The starting design is a nanobody modelled against a PhiE125 gp8 family phage protein from Pseudomonadota, with all three CDRs resting on a site made mostly of loops. Every structure and binding effect described here is computed, and none is measured.

Target sequence: MVPIRVAESGVEPVSVAELRLYLRLDPDDHSEDGLLADLVAAARAGIEAESRRILRPATFRLILAAWPWGWLAVPLSPLVAVTRLALSGPGGATPLDPGLVHLGDDPIEAPGLAIDPAAPALDGRSVLIELSAGYGGDGPALPPPLRLAVLRLAAARYEHRGDEPDPPDPAALAAPFRRLRL

Starting nanobody: QVQLVESGGGSVQAGGSLRLSCAASGSTSSIYLMGWFRQAPGKEREGVAALFARSGRAYYANSVKGRFTVSLDNAKNTVYLQMNSLKPEDTALYYCAALTKDAVKSSNIAAFEYWGQGTQVTVSA

Modelled complex:
């Protein structure tokens, strides 16, 4: 089962102002803020993929056909809270107490769920579970090495982006696809 | 490997109390979740209570909330089920079960891996 991201509610792990300062750009020059924001978001996504950690808090949804008695592993680290639990059927959703779903003791290294034995029978319905995950906000503090990794990657991409004030010459755009004397 | 041995079962009149013990041995540091289950004659096995081994956080079936308490003694590697205000409906064979850290990391769905032999609880009216 793969959780579906349904909302993002947090801030980026690195601000545009922090990246601007790190690059030694003029602190009062906001002309590249759109580019810097895009670089932060792309770097965050890259570090998330490598670390398997969520660095900007978000909400995810699972839909299950059965109660996962025992333990269900969930690839969302750090797992923070169960924000919604419902039985879903033809007549709509019947809310349940989210406390019937228990997060484990290691929501970073072993994110997953245990189901309270008080949970009601499904009677042919599905289980809808919404989960919050990620560092920051209501979650654990973002470890400094991960924040720094995002910052460094965004900065490295800024310095190697090849972006120019004027549109590049068409020949310059084609150059990377040619075999050049190296 | 983990081995689990239950003890403390017996016969008691309704309203009485019993304390079940589950002694764990072997690779006990690998335990992530401990559970108590019961099976009455002619019925399916059902969950009664469970406890996360590191934090001691516990949760309970509705039929036993307020009457049963699960706890962990880390020094003895022993999980207890304190059963108060016992009812004839609590009559069952009680099992202790464990899930390991490796199981929770390596499987999408992990069933309890290790089980004790069971201890009988009989509550007379």
């Amino acid at each position: 089962m793969v959780p579906i991201r349904v909302a993002e509610s947090g801030v980026e792990p690195v601000s545009v102002a922090e990246l601007r300062l790190y690059l030694r750009l003029d602190p009062d020059d906001h002309s590249e803020d759109g580019l810097l924001a895009d670089l932060v978001a792309a770097a965050r996504a890259g570090i998330e993929a490598e670390s398997r950690r969520i660095l900007r808090p978000a909400t995810f949804r699972l839909i299950l056909a059965a109660w996962p008695w025992g333990w269900l592993a969930v690839p969302l680290s750090p797992l923070v809270a169960v924000t919604r639990l419902a039985l879903s059927g033809p007549g709509g959703a019947t809310p349940l107490d989210p406390g019937l779903v228990h997060l484990g003791d290691d929501p970073i290294e072993a994110p997953g769920l245990a189901i309270d034995p008080a949970a009601p029978a499904l009677d042919g319905r599905s289980v809808l579970i919404e989960l919050s995950a990620g560092y920051g906000g209501d979650g654990p503090a973002l470890p400094p090495p991960l924040r720094l990794a995002v910052l460094r990657l965004a900065a490295a991409r800024y310095e190697h982006r090849g972006d120019e004030p004027d549109p590049p010459d068409p020949a310059a755009l084609a150059a990377p696809f040619r075999r050049l004397r190296l | 490997q983990v081995q689990l041995v239950e003890s403390g079962g017996g016969s008691v009149q309704a309203g009485g109390s019993l304390r079940l013990s589950c002694a764990a041995s072997g690779s006990t540091s690998s335990i992530y979740l401990m559970g108590w289950f019961r099976q009455a004659p002619g019925k399916e096995r059902e969950g009664v209570a469970a406890l996360f081994a590191r934090s001691g956080r516990a949760y309970y079936a509705n039929s036993v909330k307020g009457r049963f308490t699960v706890s962990l003694d880390n020094a003895k590697n022993t999980v207890y089920l304190q059963m108060n205000s016992l009812k004839p409906e609590d009559t069952a064979l009680y099992y202790c079960a464990a899930l390991t850290k490796d199981a929770v990391k390596s499987s999408n769905i992990a069933a309890f891996e290790y089980w004790g032999q069971g201890t009988q609880v009989t509550v007379s009216a």

Numbering is sequential along each chain and follows no antibody scheme. Tyr32 in CDR1 and Phe52 in CDR2 lie against target Trp71, Gly104 and Asp105, while polar CDR2 residues converge on that aspartate. Framework Ala61 and Asn62 meet target Pro117 and Ala118, and CDR3 forms backbone hydrogen bonds with target Trp71 and Ala73. This design is the first running best.

## Mutant 1: Tyr32Lys/Phe52Lys

Lysines replace two binder rings that contact target Trp71, Gly104 and Asp105. Tyr32 also hydrogen-bonds to the target backbone at Asp105 and Asp106, and Phe52 reaches target His102.

The predicted effect is strongly negative, and no reliable pose emerges. Positive charge near the aspartates apparently cannot replace aromatic packing, though the two substitutions cannot be judged separately.

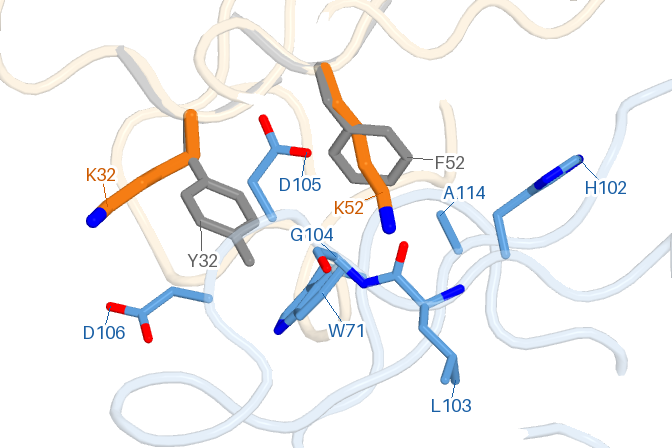
Tyr32Lys/Phe52Lys laid onto the earlier pose near target Trp71 and Asp105, with old side chains gray, new ones orange and target residues blue. Dashes in these pictures mark polar contacts in a single prediction; some don't hold up in repeat predictions, and the text doesn't count them.

## Mutant 2: Ser55Ile/Arg57Tyr

In CDR2, Ser55 hydrogen-bonds to target Asp105. Arg57 forms a salt bridge with the same residue and hydrogen-bonds to the target backbone at Leu103 and Gly104.

Replacing both is predicted to be very damaging. The binder cannot be placed with confidence, plausibly because the carboxylate loses two side-chain partners at once.

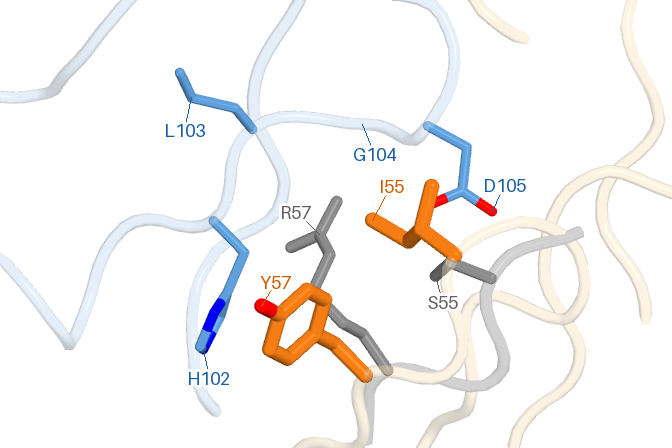
Ser55Ile/Arg57Tyr laid onto the earlier pose near target Leu103, Gly104 and Asp105.

## Mutant 3: Arg54Gly

This substitution removes the side chain of CDR2 Arg54, which rests against target Asp105 and hydrogen-bonds to its backbone.

It is predicted to be tolerated without gain, so the running best stays. Gly54 keeps the hydrogen bond from its own backbone to Asp105, suggesting that the side chain is dispensable.

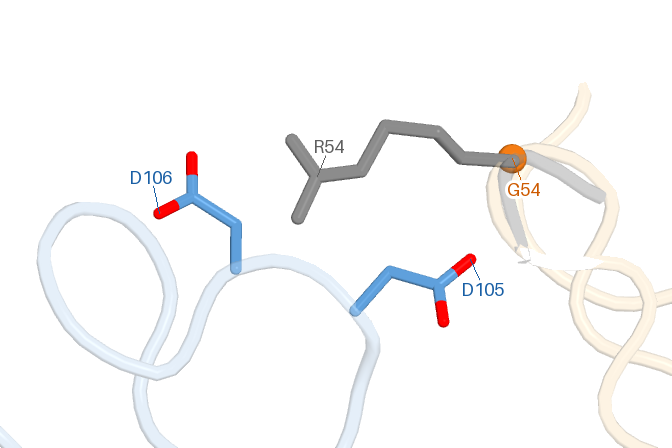
Arg54Gly beside target Asp105 and Asp106.

## Mutant 4: Phe112Tyr

A hydroxyl is added to CDR3 Phe112, whose ring lies against target Gly70.

The predicted effect is positive, and this mutant becomes the running best. Tyr112 makes the same contact with no new hydrogen bond to the target, so the contacts leave the gain unexplained.

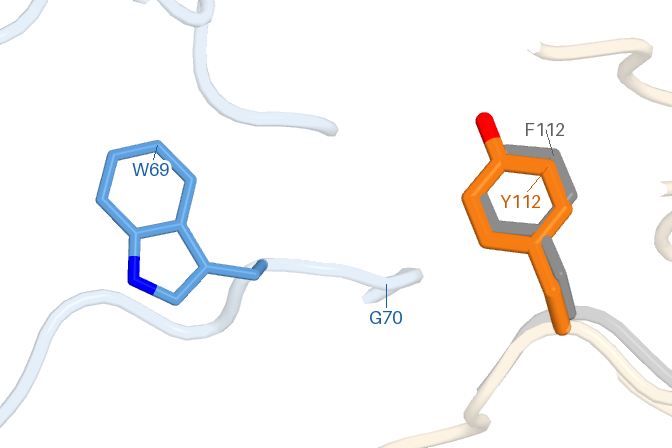
Phe112Tyr beside target Trp69 and Gly70.

## Mutant 5: Asn108Asp

CDR3 Asn108, paired backbone to backbone with target Ala73, becomes an acid of similar shape.

This is predicted to be damaging and is dropped. The pairing survives, but two other hydrogen bonds disappear: binder Arg57 to target Gly104, and binder Val104 to target Trp71. A negative charge may be poorly accommodated here.

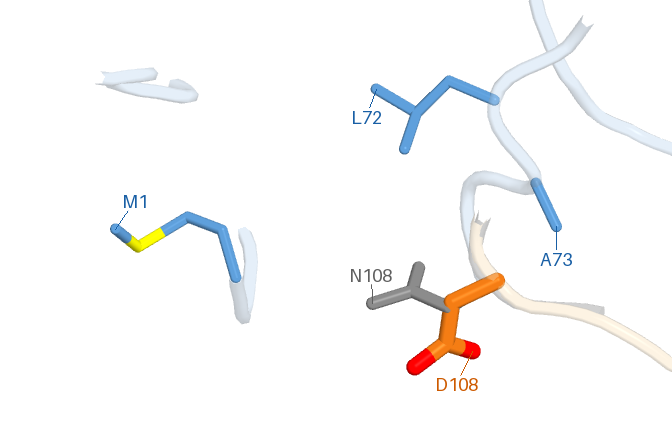
Asn108Asp near target Leu72 and Ala73.

## Mutant 6: Asn108Ile

The same asparagine, opposite target Ala73, now becomes hydrophobic.

The predicted effect is neutral, and Asn108 stays. Ile108 keeps the backbone pairing. Binder Val104 again loses its bond to target Trp71, so that loss alone probably does not explain the aspartate's penalty.

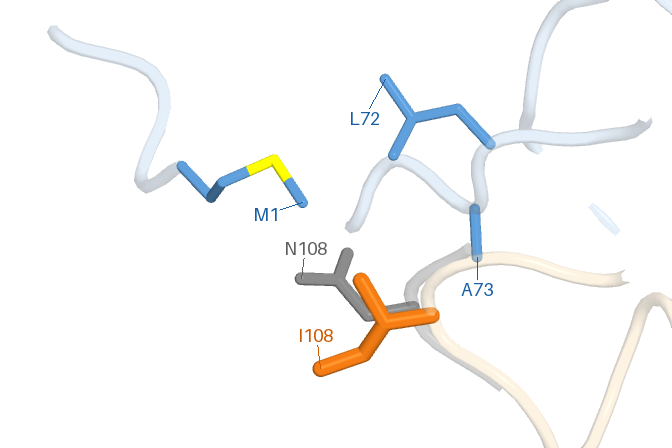
Asn108Ile near target Leu72 and Ala73.

## Mutant 7: Ser107Asp/Ile109Arg

Both substitutions fall in CDR3, where Ser107 grazes target Ala73 and Ile109 leans on target Leu72.

The pair is predicted to be advantageous and joins Phe112Tyr in the running best. Asp107 remains marginal, while Arg109 keeps the Leu72 contact, reaches target Pro68 and hydrogen-bonds to the backbone of target Trp69. Arginine's long chain and polar tip are the likelier source of the gain, but neither substitution is tested alone.

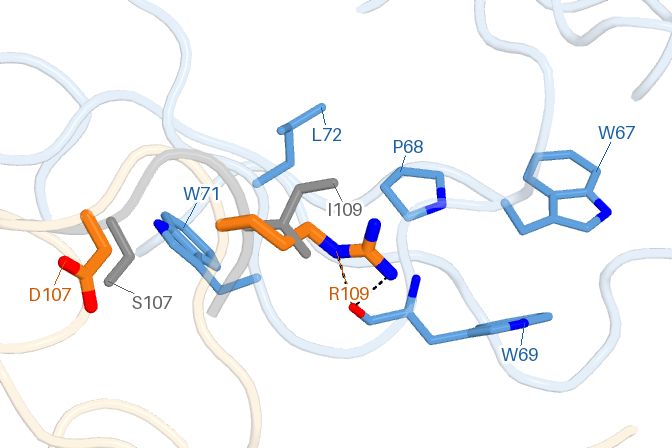
Ser107Asp/Ile109Arg with target Pro68, Trp69 and Leu72.

## Mutant 8: Tyr32Trp

A larger ring replaces CDR1 Tyr32, which combines packing against target Trp71 with hydrogen bonds to the target backbone at Asp105 and Asp106.

The predicted effect is negative, so tyrosine stays. Trp32 contacts target Trp71, Asp105, Asp106 and Ala110 but makes neither hydrogen bond. Elsewhere, binder Leu99 gains packing and binder Lys105 loses it. Added bulk seems a poor exchange for the hydroxyl.

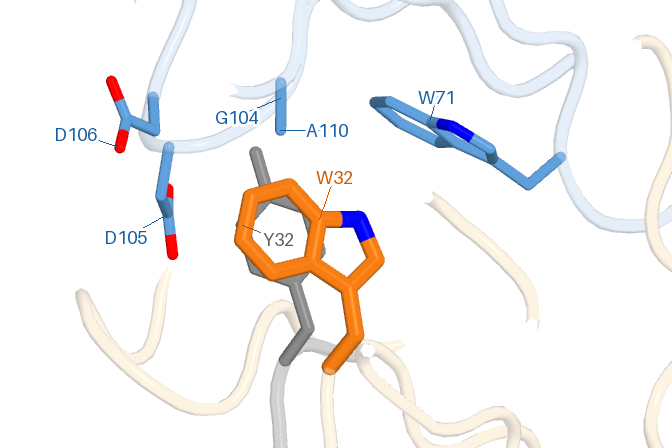
Tyr32Trp among target Trp71, Asp105 and Asp106.

## Mutant 9: Lys105Leu

CDR3 Lys105, which rests against target Ala110, gives way to an uncharged side chain.

Leucine is predicted to be tolerated, leaving the running best unchanged. It retains that contact and adds a hydrogen bond from its backbone to target Arg181. Binder Leu99 now meets target Trp71, and binder Lys101 forms a salt bridge with target Asp106. Extra contacts evidently need not improve a design.

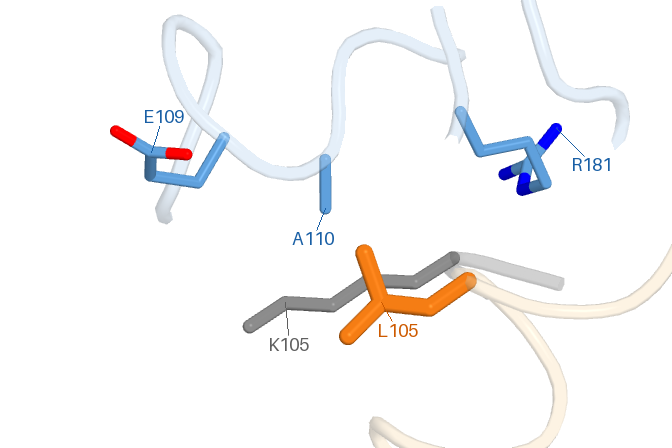
Lys105Leu near target Ala110 and Arg181.

## Mutant 10: Tyr59Leu

Leucine replaces CDR2 Tyr59, which spans target His102, Asp116 and Pro117.

This substitution is predicted to be severely damaging. No dependable pose remains, suggesting that hydrophobicity alone cannot stand in for tyrosine.

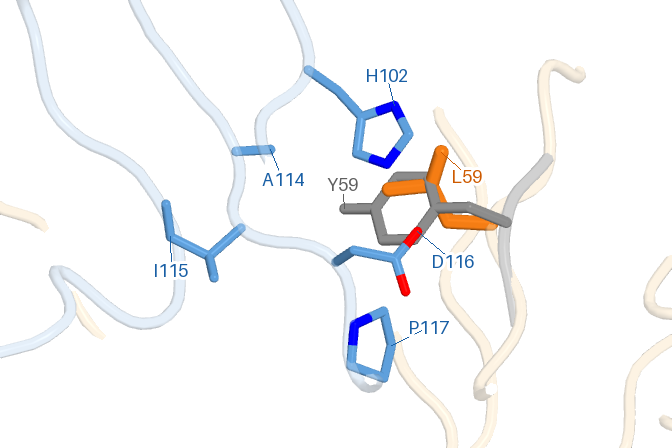
Tyr59Leu with target His102, Asp116 and Pro117.

## Mutant 11: Tyr59Ile

The same tyrosine, over target His102, Asp116 and Pro117, becomes the β-branched isoleucine.

Again the predicted effect is strongly negative, with no trustworthy placement. Flat rings often pack well against histidine and proline, which may be what both aliphatic residues lack.

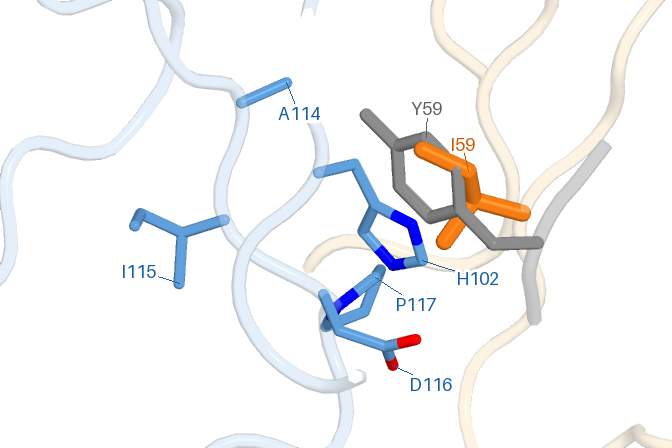
Tyr59Ile with target His102, Asp116 and Pro117.

## Mutant 12: Ala110Ile

The binder's Ala110, in CDR3, shares a backbone hydrogen bond with target Trp71 and here receives a bulkier side chain.

A large negative effect is predicted. Ile110 keeps the bond and even adds packing against Trp71, so the contacts do not explain the result. Crowding or loop strain is one possibility.

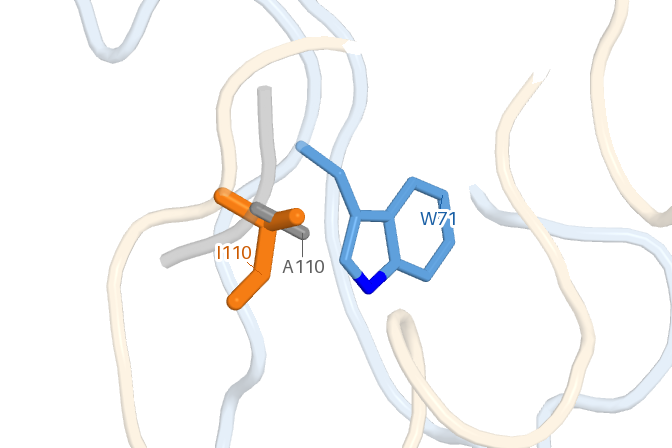
Binder Ala110Ile beside target Trp71.

## Mutant 13: Leu33His/Tyr59Asp

Polar residues replace CDR1 Leu33, which only brushes target Ala114, and CDR2 Tyr59, which covers target His102, Asp116 and Pro117.

Together they are predicted to be highly damaging, and the pose becomes uncertain. Losing the ring could suffice, as mutants 10 and 11 suggest, and Asp59 may also repel target Asp116. The share of Leu33His is unknown.

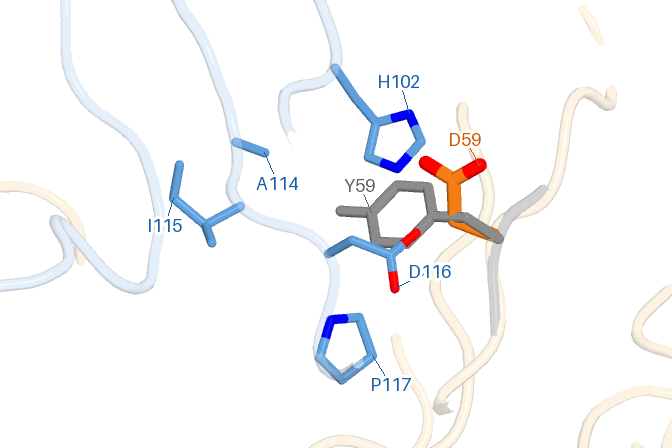
Tyr59Asp laid onto the earlier pose near target His102, Asp116 and Pro117.

## Mutant 14: Arg54Lys/Arg57Lys

Both CDR2 arginines at target Asp105 become lysines. Arg57 supplies the salt bridge and the hydrogen bonds to the target backbone at Leu103 and Gly104.

Although charge is conserved, the predicted effect is strongly negative. Lys54 hardly reaches Asp105, Lys57 holds no steady contact, and binder Tyr32 and Ala61 lose interactions too. Since position 54 accepts glycine, the likelier cause is losing Arg57, whose guanidinium can engage several acceptors at once.

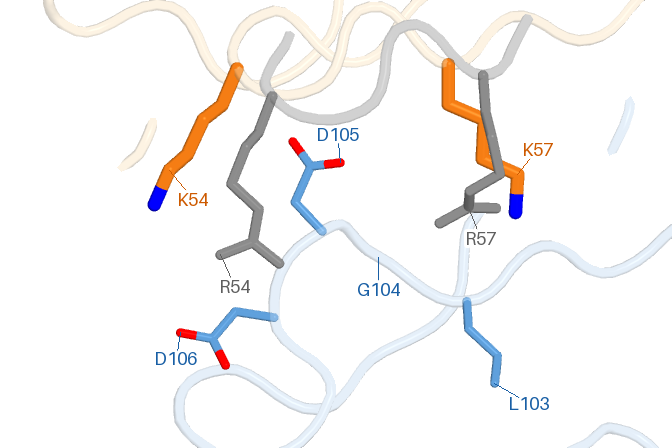
Arg54Lys/Arg57Lys near target Leu103, Gly104 and Asp105.

## Mutant 15: Phe52Tyr

CDR2 Phe52, set among target Trp71, His102, Gly104 and Asp105, gains a hydroxyl.

This small addition is predicted to be very damaging, and no convincing pose results. The site may lack room or a hydrogen-bond partner for the hydroxyl.

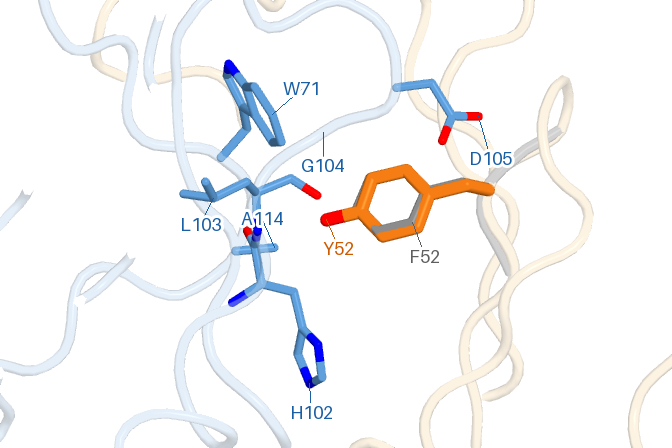
Phe52Tyr laid onto the earlier pose among target Trp71, His102, Gly104 and Asp105.

## What the predictions favor

The best design overall is mutant 7, carrying Ser107Asp/Ile109Arg/Phe112Tyr. It is predicted to be far better than the start, with a confidently modelled interface.

Final sequence: QVQLVESGGGSVQAGGSLRLSCAASGSTSSIYLMGWFRQAPGKEREGVAALFARSGRAYYANSVKGRFTVSLDNAKNTVYLQMNSLKPEDTALYYCAALTKDAVKSDNRAAYEYWGQGTQVTVSA

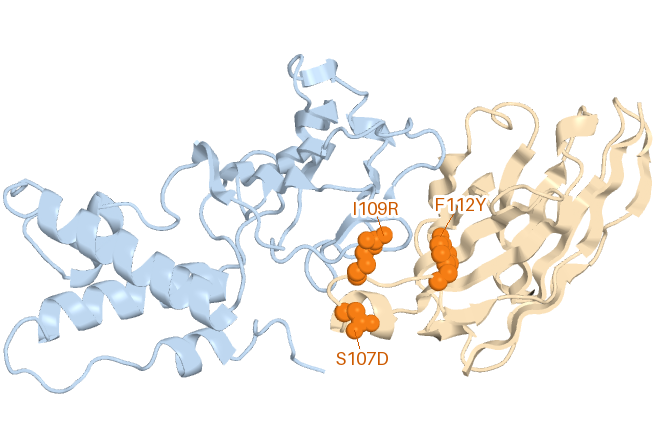
The final complex, with the target pale blue, the binder pale orange and side chains that differ from the start as orange spheres.

The predictions favor a binder that covers target Trp71 and His102 with aromatic rings and supplies polar partners to the loop around target Asp105. On the binder, that means tyrosine at 32 and 59, phenylalanine at 52, and probably serine at 55 with arginine at 57. CDR3 does best keeping its backbone bonds to target Trp71 and Ala73, with a small alanine at 110, tyrosine at 112, and Arg109 together with Asp107.

There is some freedom at binder positions 54, 105 and 108, which accept glycine, leucine and isoleucine respectively. The predictions argue against aliphatic residues at 59, aspartate at 108, larger side chains at 32, 52 or 110, and reliance on lysine's charge to engage the target's acidic loop.